The surface covered by this nanobody joined an exposed loop to a lysine-rich helical stretch, offering backbone groups, hydrophobic side chains and positive charge. It belonged to the 60S ribosomal protein L22 of Candidatus Bathyarchaeota, possibly represented here by a single domain. All structures and binding effects were computational predictions, with no experimental measurements behind them.

Target sequence: MEITVDASELKDEGKEVIQGLADFMKEKTRAEVTNESNKVKVKGETITVTKKYLRVLVKKYLHKAELKEYYRVISGDEDTLKIKERKIEED

Starting nanobody: QVQLVESGGGLVQAGGSLRLSCAASGRTSDLLAMGWFRQAPGKEREFVAAINWREGITYYADSVKGRFTISRDNAKNTVYLQMNSLKPEDTAVYYCAAFIVYDDPYDDDLLKTYWGQGTQVTVSS

In silico complex, binder last:
């Protein structure tokens, strides 16, 4: 099983932020994790490599990185999660 | 938080079959997976089988592949282990496990495991 977290919209936060996400996901899943072209790929034959768990991990990382106010996690194509910038709303 | 009730263990002749059941109750809305582990006397608890709750993807230890089948009934929050072609080496206490995801901003322990009390399976030669 391989699930991709598309972190392309985090690129302006810096390479260290995306690598930090990859490191956090490797620690928590104990799976194979790679980071290429701002896509964090998590691969393993285990219950931790699931969209439900990975979504919670990405949300936790955004909170720890103080980015939760600016980004959210959505479901992408099959086996993909996307980190999306929140829209600025005018009142 | 989560209670697990196991059933189906017992004594069986080699080559026989048993079916284990484990029902989860309590806070189960965040259930990620359920599975089975076993522990023989003097040995460490070892993985047997697991199933992802939403997707139904199954995982087996090499020692049970082709002989054991894990399945689930999401409506009853129940997992089953069909054990066929049983061998004396399968003799152990079998423990049900439930894996629950917690989304808590103040707790880094996001995946918690709950255990049943265990059910004895004895395979005589």
């Amino acid at each position: 099983m391989e699930i991709t977290v598309d972190a392309s919209e985090l690129k302006d936060e810096g390479k260290e932020v995306i690598q930090g996400l990859a490191d956090f996901m490797k620690e928590k899943t104990r799976a194979e994790v790679t980071n290429e072209s701002n896509k964090v790929k998590v691969k393993g034959e285990t219950i931790t490599v699931t969209k439900k768990y990975l979504r919670v991990l990405v949300k936790k990382y955004l909170h720890k990185a103080e980015l939760k106010e600016y980004y959210r996690v959505i479901s992408g194509d099959e086996d993909t999660l996307k980190i999306k910038e929140r829209k600025i709303e005018e009142d | 938080q989560v209670q697990l009730v196991e059933s189906g263990g017992g004594l069986v002749q080699a080559g026989g079959s048993l079916r284990l059941s484990c029902a989860a109750s309590g806070r189960t809305s965040d259930l990620l997976a359920m599975g089975w582990f076993r522990q023989a006397p003097g040995k460490e608890r070892e993985f047997v089988a697991a199933i992802n709750w939403r997707e139904g993807i199954t995982y087996y230890a090499d020692s049970v592949k082709g002989r054991f089948t894990i399945s689930r009934d999401n409506a009853k929050n129940t997992v089953y282990l069909q054990m066929n072609s049983l061998k004396p080496e399968d003799t152990a206490v079998y423990y049900c496990a439930a894996f629950i995801v917690y989304d808590d901003p103040y707790d880094d322990d996001l995946l918690k495991t709950y255990w049943g009390q265990g059910t004895q399976v004895t395979v005589s030669s």

Residues were numbered sequentially along each chain, without an antibody numbering scheme, and every mutation was in the binder. In the starting model, binder A33, Y59 and F99 gathered around target I47 in the loop. L32 rested on target K52 and Y53, while the rest of CDR3 followed the helical face past target V56, K59 and K60. This design was the first lead.

The variant A33E+Y59R+D108T was predicted to bind far more weakly than the starting design. It yielded no reliable pose. A33 in CDR1 and Y59 in CDR2 had both packed against target I47, and D108 in CDR3 had formed salt bridges with target K60 and K64. Placing charges beside a hydrophobic side chain and removing an acid from the lysines could each have been costly, but their effects were not separated.

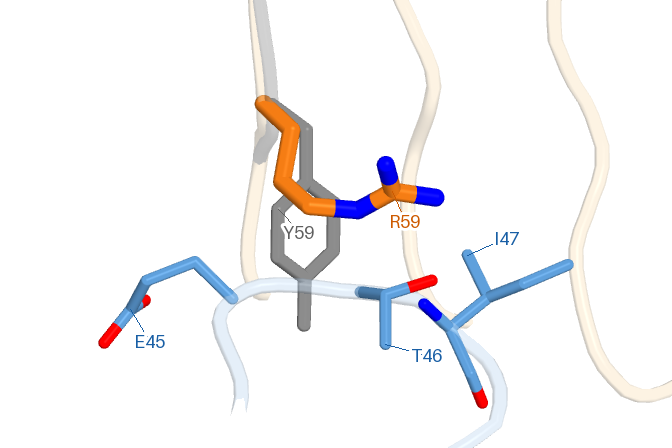
Y59R laid onto the earlier design's pose near target E45, T46 and I47, with the old side chain gray, the new one orange and target residues blue. The close-ups each come from a single predicted structure, whose polar contacts are dashed; the description keeps to bonds found in a majority of the models.

Y102F+P105G+D107F, all in CDR3, was expected to reduce affinity. F102 only grazed target V56, as the tyrosine had, and F107 kept the backbone hydrogen bond to target K60. G105, however, lost the proline's backbone bond to K60 and made no lasting contact, while binder D108 lost its salt bridges to target K60 and K64. Exchanging rigid proline for flexible glycine may have loosened this part of the loop.

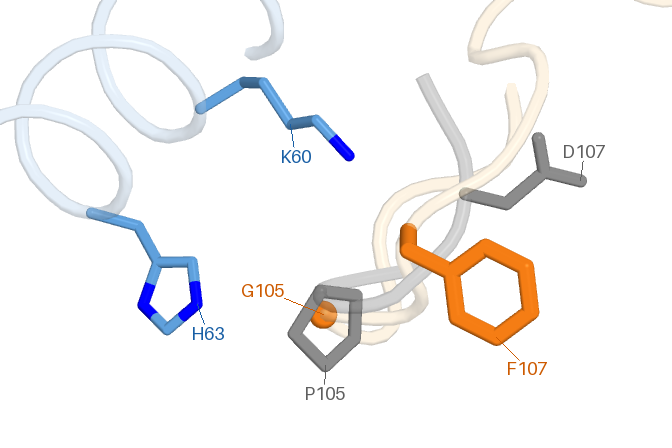
P105G and D107F beside target K60 and H63.

The calculation strongly disfavored Y59T+L111M. Binder Y59 had lain across target E45, T46 and I47, and L111 in CDR3 had packed on target Y53. The variant could not be placed with confidence, so its new contacts were unknown. Threonine may have been too short to cover the loop, or flexible methionine may have fitted the target tyrosine less well.

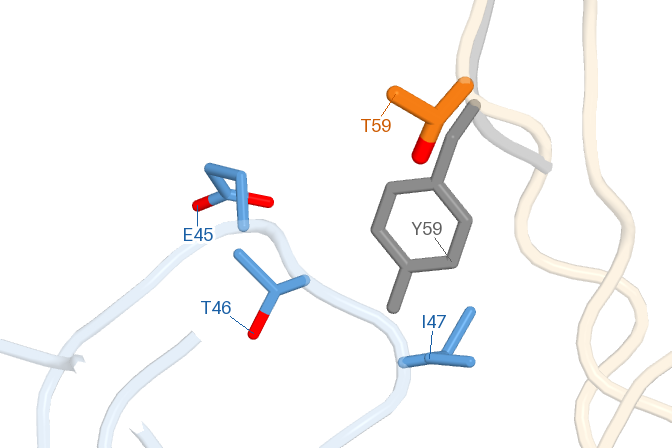
Y59T beside target E45, T46 and I47.

For L32D+A50Y+L110F, the prediction was much weaker binding. No dependable complex emerged. L32 had contacted target K52 and Y53, A50 in CDR2 had just reached target I47, and L110 in CDR3 had sat against target V56, L57 and K60. Putting aromatic rings in place of smaller side chains could have crowded the interface, though the contribution of the new aspartate was unresolved.

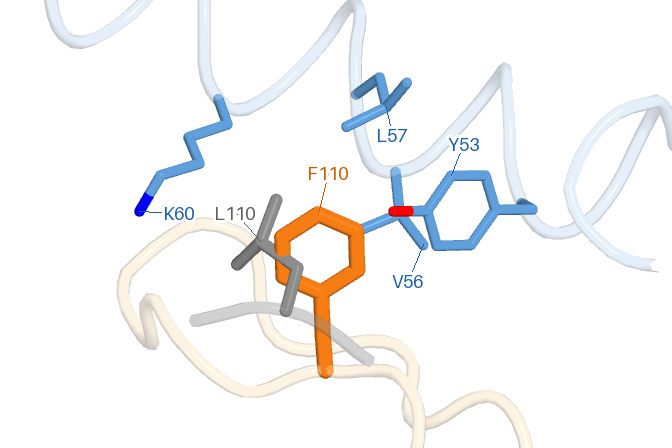
L110F beside target Y53, V56, L57 and K60.

L32S+D103G was expected to lower affinity sharply. Its binding geometry remained uncertain. Serine removed most of the side chain that had packed on target K52 and Y53. Glycine removed a CDR3 aspartate that had both touched target V56 and paired with target K59, so the variant gave up hydrophobic surface and a complementary charge together.

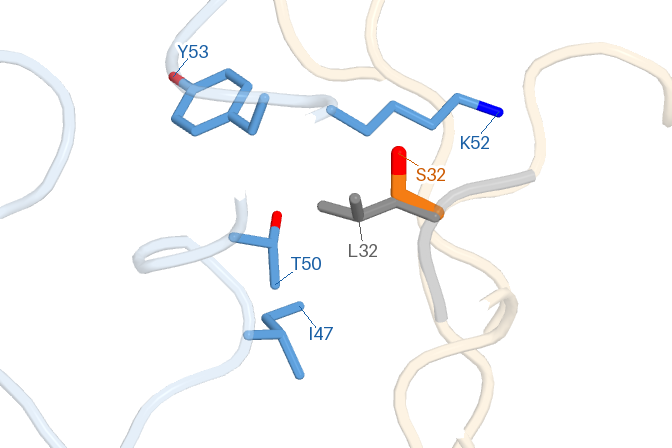
L32S laid onto the earlier design's pose, with target I47, T50, K52 and Y53.

Y59H+D107L was predicted to bind more tightly and became the current lead. H59 kept the packing on target E45 and T46, gave up I47, and added a hydrogen bond to the E45 backbone. L107 preserved the bond to target K60, which came from the main chain and did not require aspartate.

Elsewhere, binder N52 gained a hydrogen bond to the target I47 backbone, L32 reached target T50, and Y106 packed on target H63. The D108 salt bridge to target K64 and the L110 contact with target L57 disappeared. The gain may have reflected this broader resettling and could not be assigned to either mutation alone.

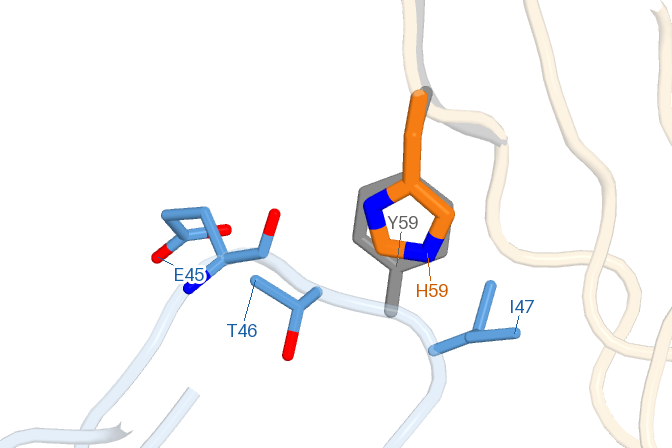
Y59H beside target E45, T46 and I47.

L32N left predicted affinity about the same, and the lead was kept. Leucine had packed on target T50, K52 and Y53, whereas asparagine stayed against T50 and hydrogen bonded to it and to the target I47 backbone. Binder A50 picked up packing on I47, and N52 and I57 on target T46. Meanwhile, binder N52 lost its bond and packing with I47, and H59 lost its bond to target E45. The new polar contacts seemed to replace existing ones without adding to them.

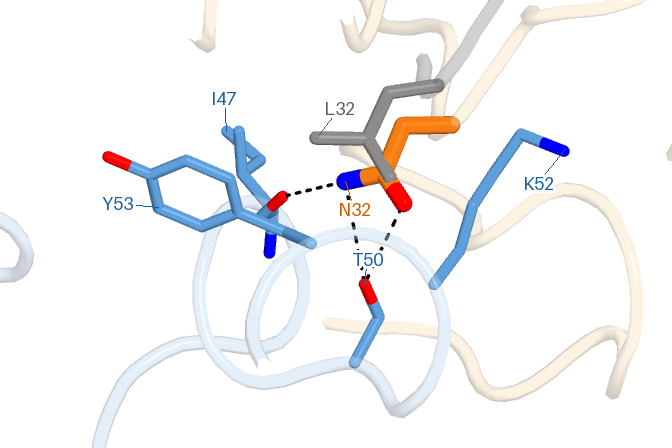
L32N beside target I47, T50, K52 and Y53.

F99L+L110I+L111F was heavily disfavored by the calculation. The model did not settle on a trustworthy pose. In the current lead, these CDR3 residues had packed on the target, F99 on I47, L110 on V56 and K60, and L111 on Y53. All the replacements were hydrophobic, which suggested that size and branching mattered at one or more of these sites.

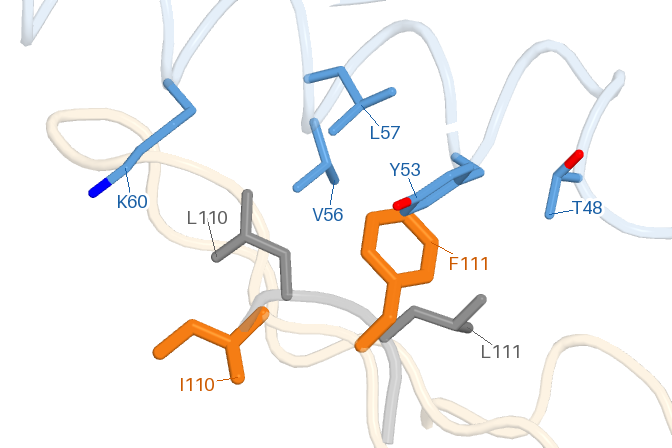
L111F and L110I laid onto the earlier design's pose, with target T48, Y53, V56, L57 and K60.

Much weaker binding was predicted for L31P+A33W+H59Q. Its contacts could not be established. L31 in CDR1 had only brushed target K52, A33 had packed on target I47, and H59 had bonded to the target E45 backbone. Proline could have distorted CDR1, tryptophan could have overfilled the alanine's space, and glutamine lacked a ring to lay against the target loop.

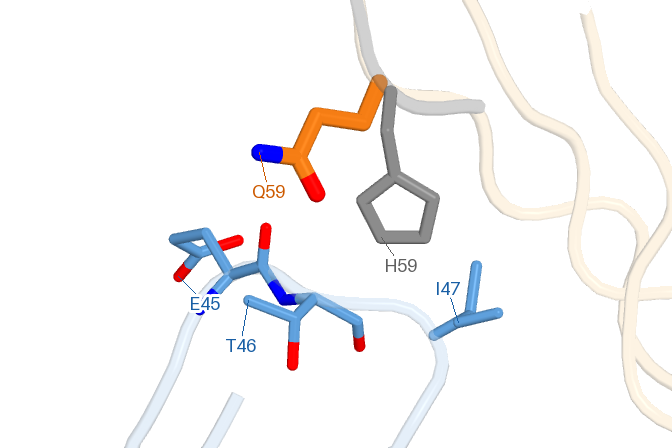
H59Q laid onto the earlier design's pose, with target E45, T46 and I47.

With F99K+Y106F+L111I, affinity was expected to fall steeply. No convincing bound arrangement was found. F99 had packed on target I47, Y106 on target H63 and L111 on target Y53. A charged lysine beside I47 was a plausible liability, although the lost hydroxyl at 106 and the altered branching at 111 were not tested separately.

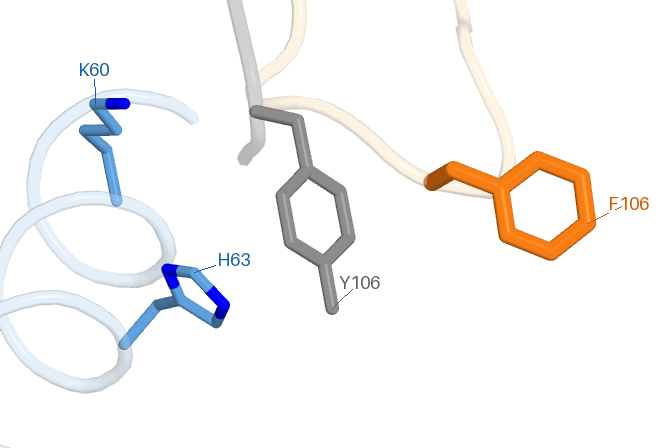
Y106F laid onto the earlier design's pose, with target K60 and H63.

F99W was expected to enhance affinity and was carried forward into the current lead. Tryptophan packed on target I47 just as phenylalanine had, and binder L32 shifted a contact from target T50 to I47. Because this was a single mutation, the predicted gain belonged to position 99. The larger ring probably covered the isoleucine more fully.

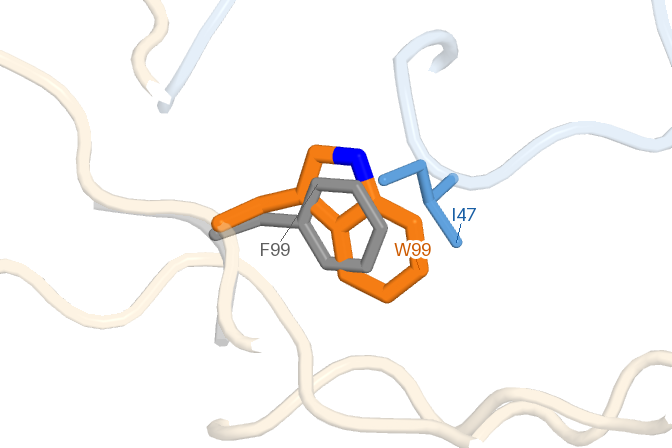
F99W beside target I47.

The calculation disfavored D109N+L110Y. D109 in CDR3 had made only glancing contact with target K28, and asparagine made no persistent contact at all. Y110 retained target K60 and reached target K28 and L57, but left V56. Losing the packing on V56, or the negative charge near the lysines, may have outweighed the tyrosine's longer reach.

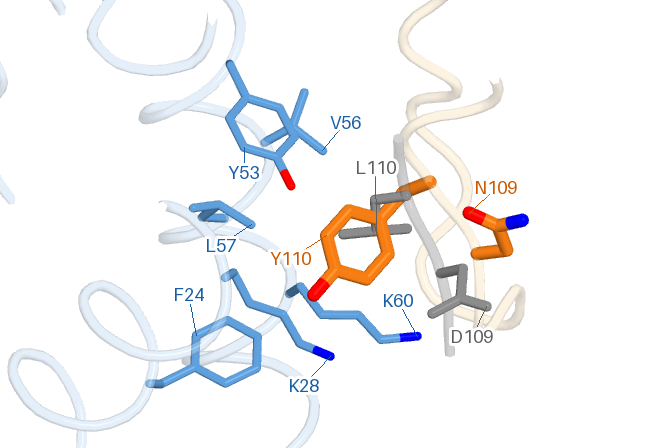
L110Y and D109N beside target F24, K28, Y53, V56, L57 and K60.

N52L in CDR2 made little difference to predicted binding and was not adopted. Asparagine had packed on target I47 and hydrogen bonded to its backbone. Leucine gave up the bond but packed on both I47 and target T50, while binder L32 gained T50 and lost target Y53. The added packing appeared roughly to offset these losses.

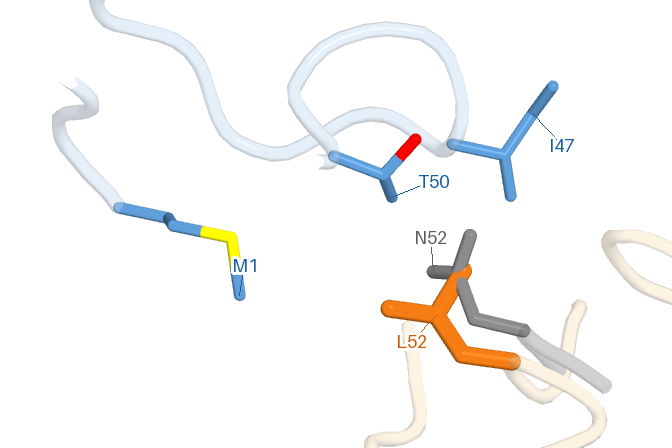
N52L beside target M1, I47 and T50.

Tighter binding was predicted for L32N+N52L+H59Y, which became the current lead with L107 and W99 retained. N32 exchanged the leucine's packing on target I47, K52 and Y53 for hydrogen bonds to the I47 backbone and to target T50, against which it also packed. Binder L52 packed on I47 and T50. H59 had by then been touching only target T46, and the restored tyrosine covered E45 as well. L110 also regained target L57.

L32N and N52L had each been neutral alone, although L32N had been tested on an earlier lead. Together they may have divided the work, with position 32 taking over the bond to the I47 backbone and freeing position 52 for hydrophobic packing. The simultaneous return to Y59 left that interpretation unproven.

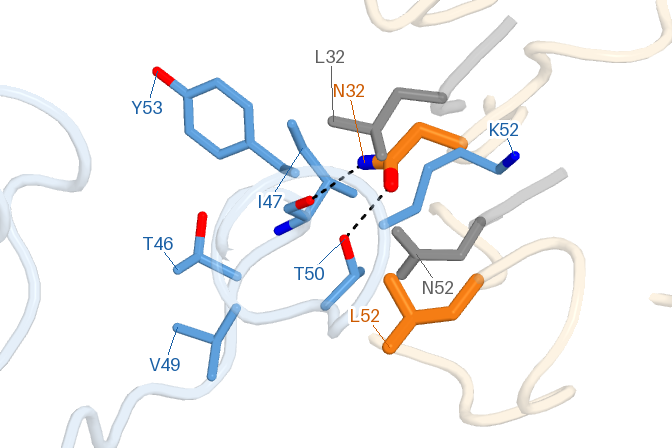
L32N and N52L beside target T46, I47, V49, T50, K52 and Y53.

N32D was predicted to bind about as tightly as the current lead, which stayed in place. Aspartate dropped the hydrogen bonds to target I47 and T50, and instead packed on target K52 and formed a salt bridge with it. Binder Y59 and L111 gained contact with I47. Position 32 thus seemed able to serve either the loop's polar groups or the nearby lysine.

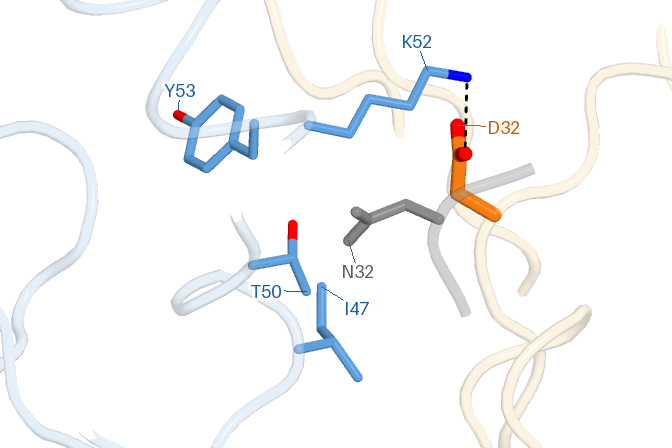
N32D beside target I47, T50, K52 and Y53.

A large reduction in affinity was expected from L110V. Leucine had spanned target V56, L57 and K60. The shorter valine kept V56 and touched target Y53, but no longer reached L57 or K60. That lost reach may have mattered in this otherwise unchanged loop.

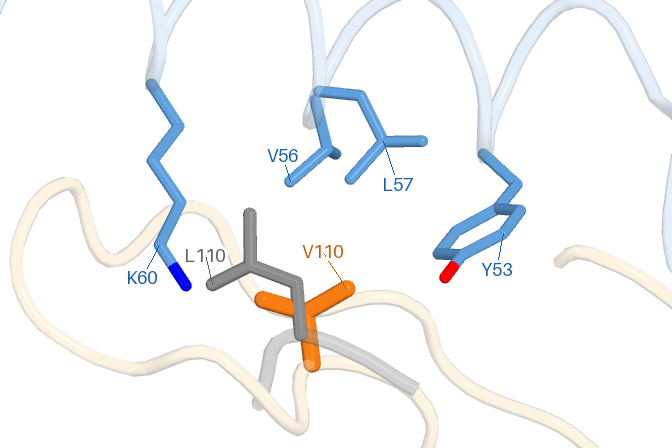
L110V beside target Y53, V56, L57 and K60.

Y106L+L110V was neither favored nor disfavored against the current lead and was set aside. V110 again packed on target Y53 and V56, and L106 kept the tyrosine's contact with target H63. Binder P105 moved its packing from H63 to target K60. Y106L therefore offset the predicted cost of valine, perhaps by letting the proline cover K60, though so small a change in contacts did not fully explain the recovery.

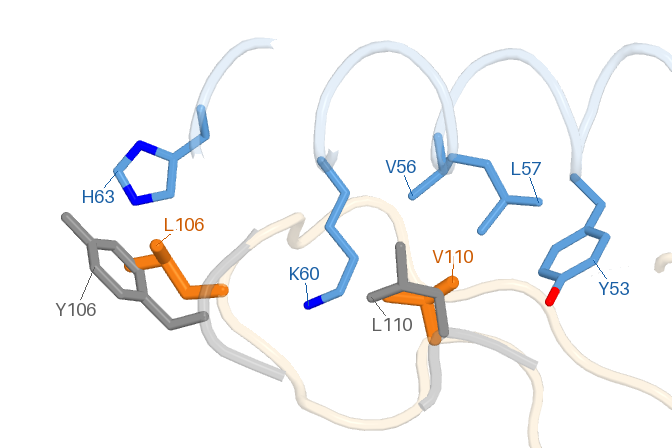
L110V and Y106L beside target Y53, V56, L57, K60 and H63.

D103Q was predicted to bind far more weakly and was not kept. Aspartate had packed on target V56 and K59 and formed a salt bridge with K59, whereas the glutamine variant had no credible pose. Glutamine is polar but longer and uncharged. Together with the earlier variant containing D103G, this pointed to the value of a short acid facing that lysine.

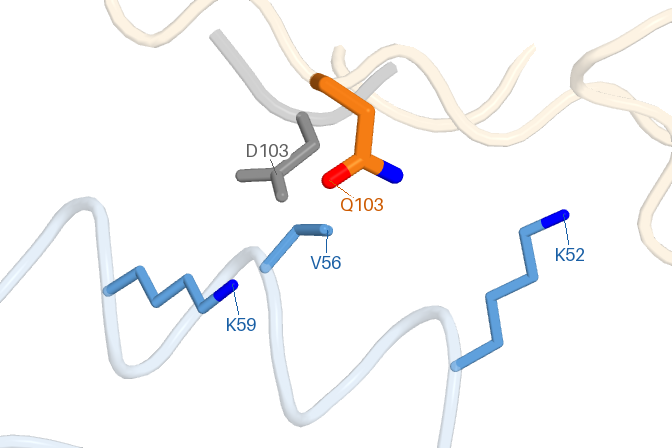
D103Q beside target K52, V56 and K59.

The best design overall carried L32N+N52L+F99W+D107L, with position 59 back at its original tyrosine. It was predicted to bind far more tightly than the starting nanobody, and its interface was modelled with confidence.

Final nanobody: QVQLVESGGGLVQAGGSLRLSCAASGRTSDLNAMGWFRQAPGKEREFVAAILWREGITYYADSVKGRFTISRDNAKNTVYLQMNSLKPEDTAVYYCAAWIVYDDPYLDDLLKTYWGQGTQVTVSS

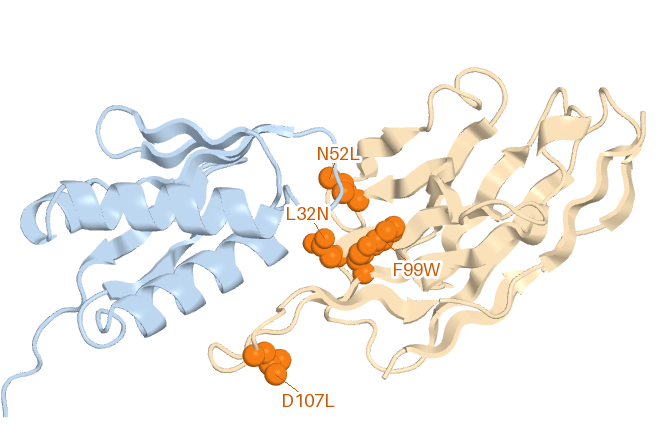
The whole final complex, with the target pale blue, the binder pale orange and the side chains that differ from the start shown as orange spheres.

At the target loop, the predictions favored enclosing I47 with a large aromatic residue at binder position 99, best as tryptophan, alongside A33 and L52. They accepted tyrosine or histidine at 59 against target E45 and T46. With leucine at 52, position 32 suited either asparagine bonding to target I47 and T50 or aspartate pairing with target K52.

Along the helical face, they favored an aspartate at 103 opposite target K59 and leucine at 110 across target V56, L57 and K60. The best design also kept V101 and L111 on target Y53, and the main chain of P105 and L107 bonded to target K60, where position 107 needed no acid. The clearest changes to avoid were replacing D103 with glutamine and shortening L110 to valine without a compensating mutation. Charge or added bulk at 33, leucine or lysine at 99, glycine at 105 and aromatic rings at 110 appeared only in disfavored combinations, so the predictions argued against them less directly.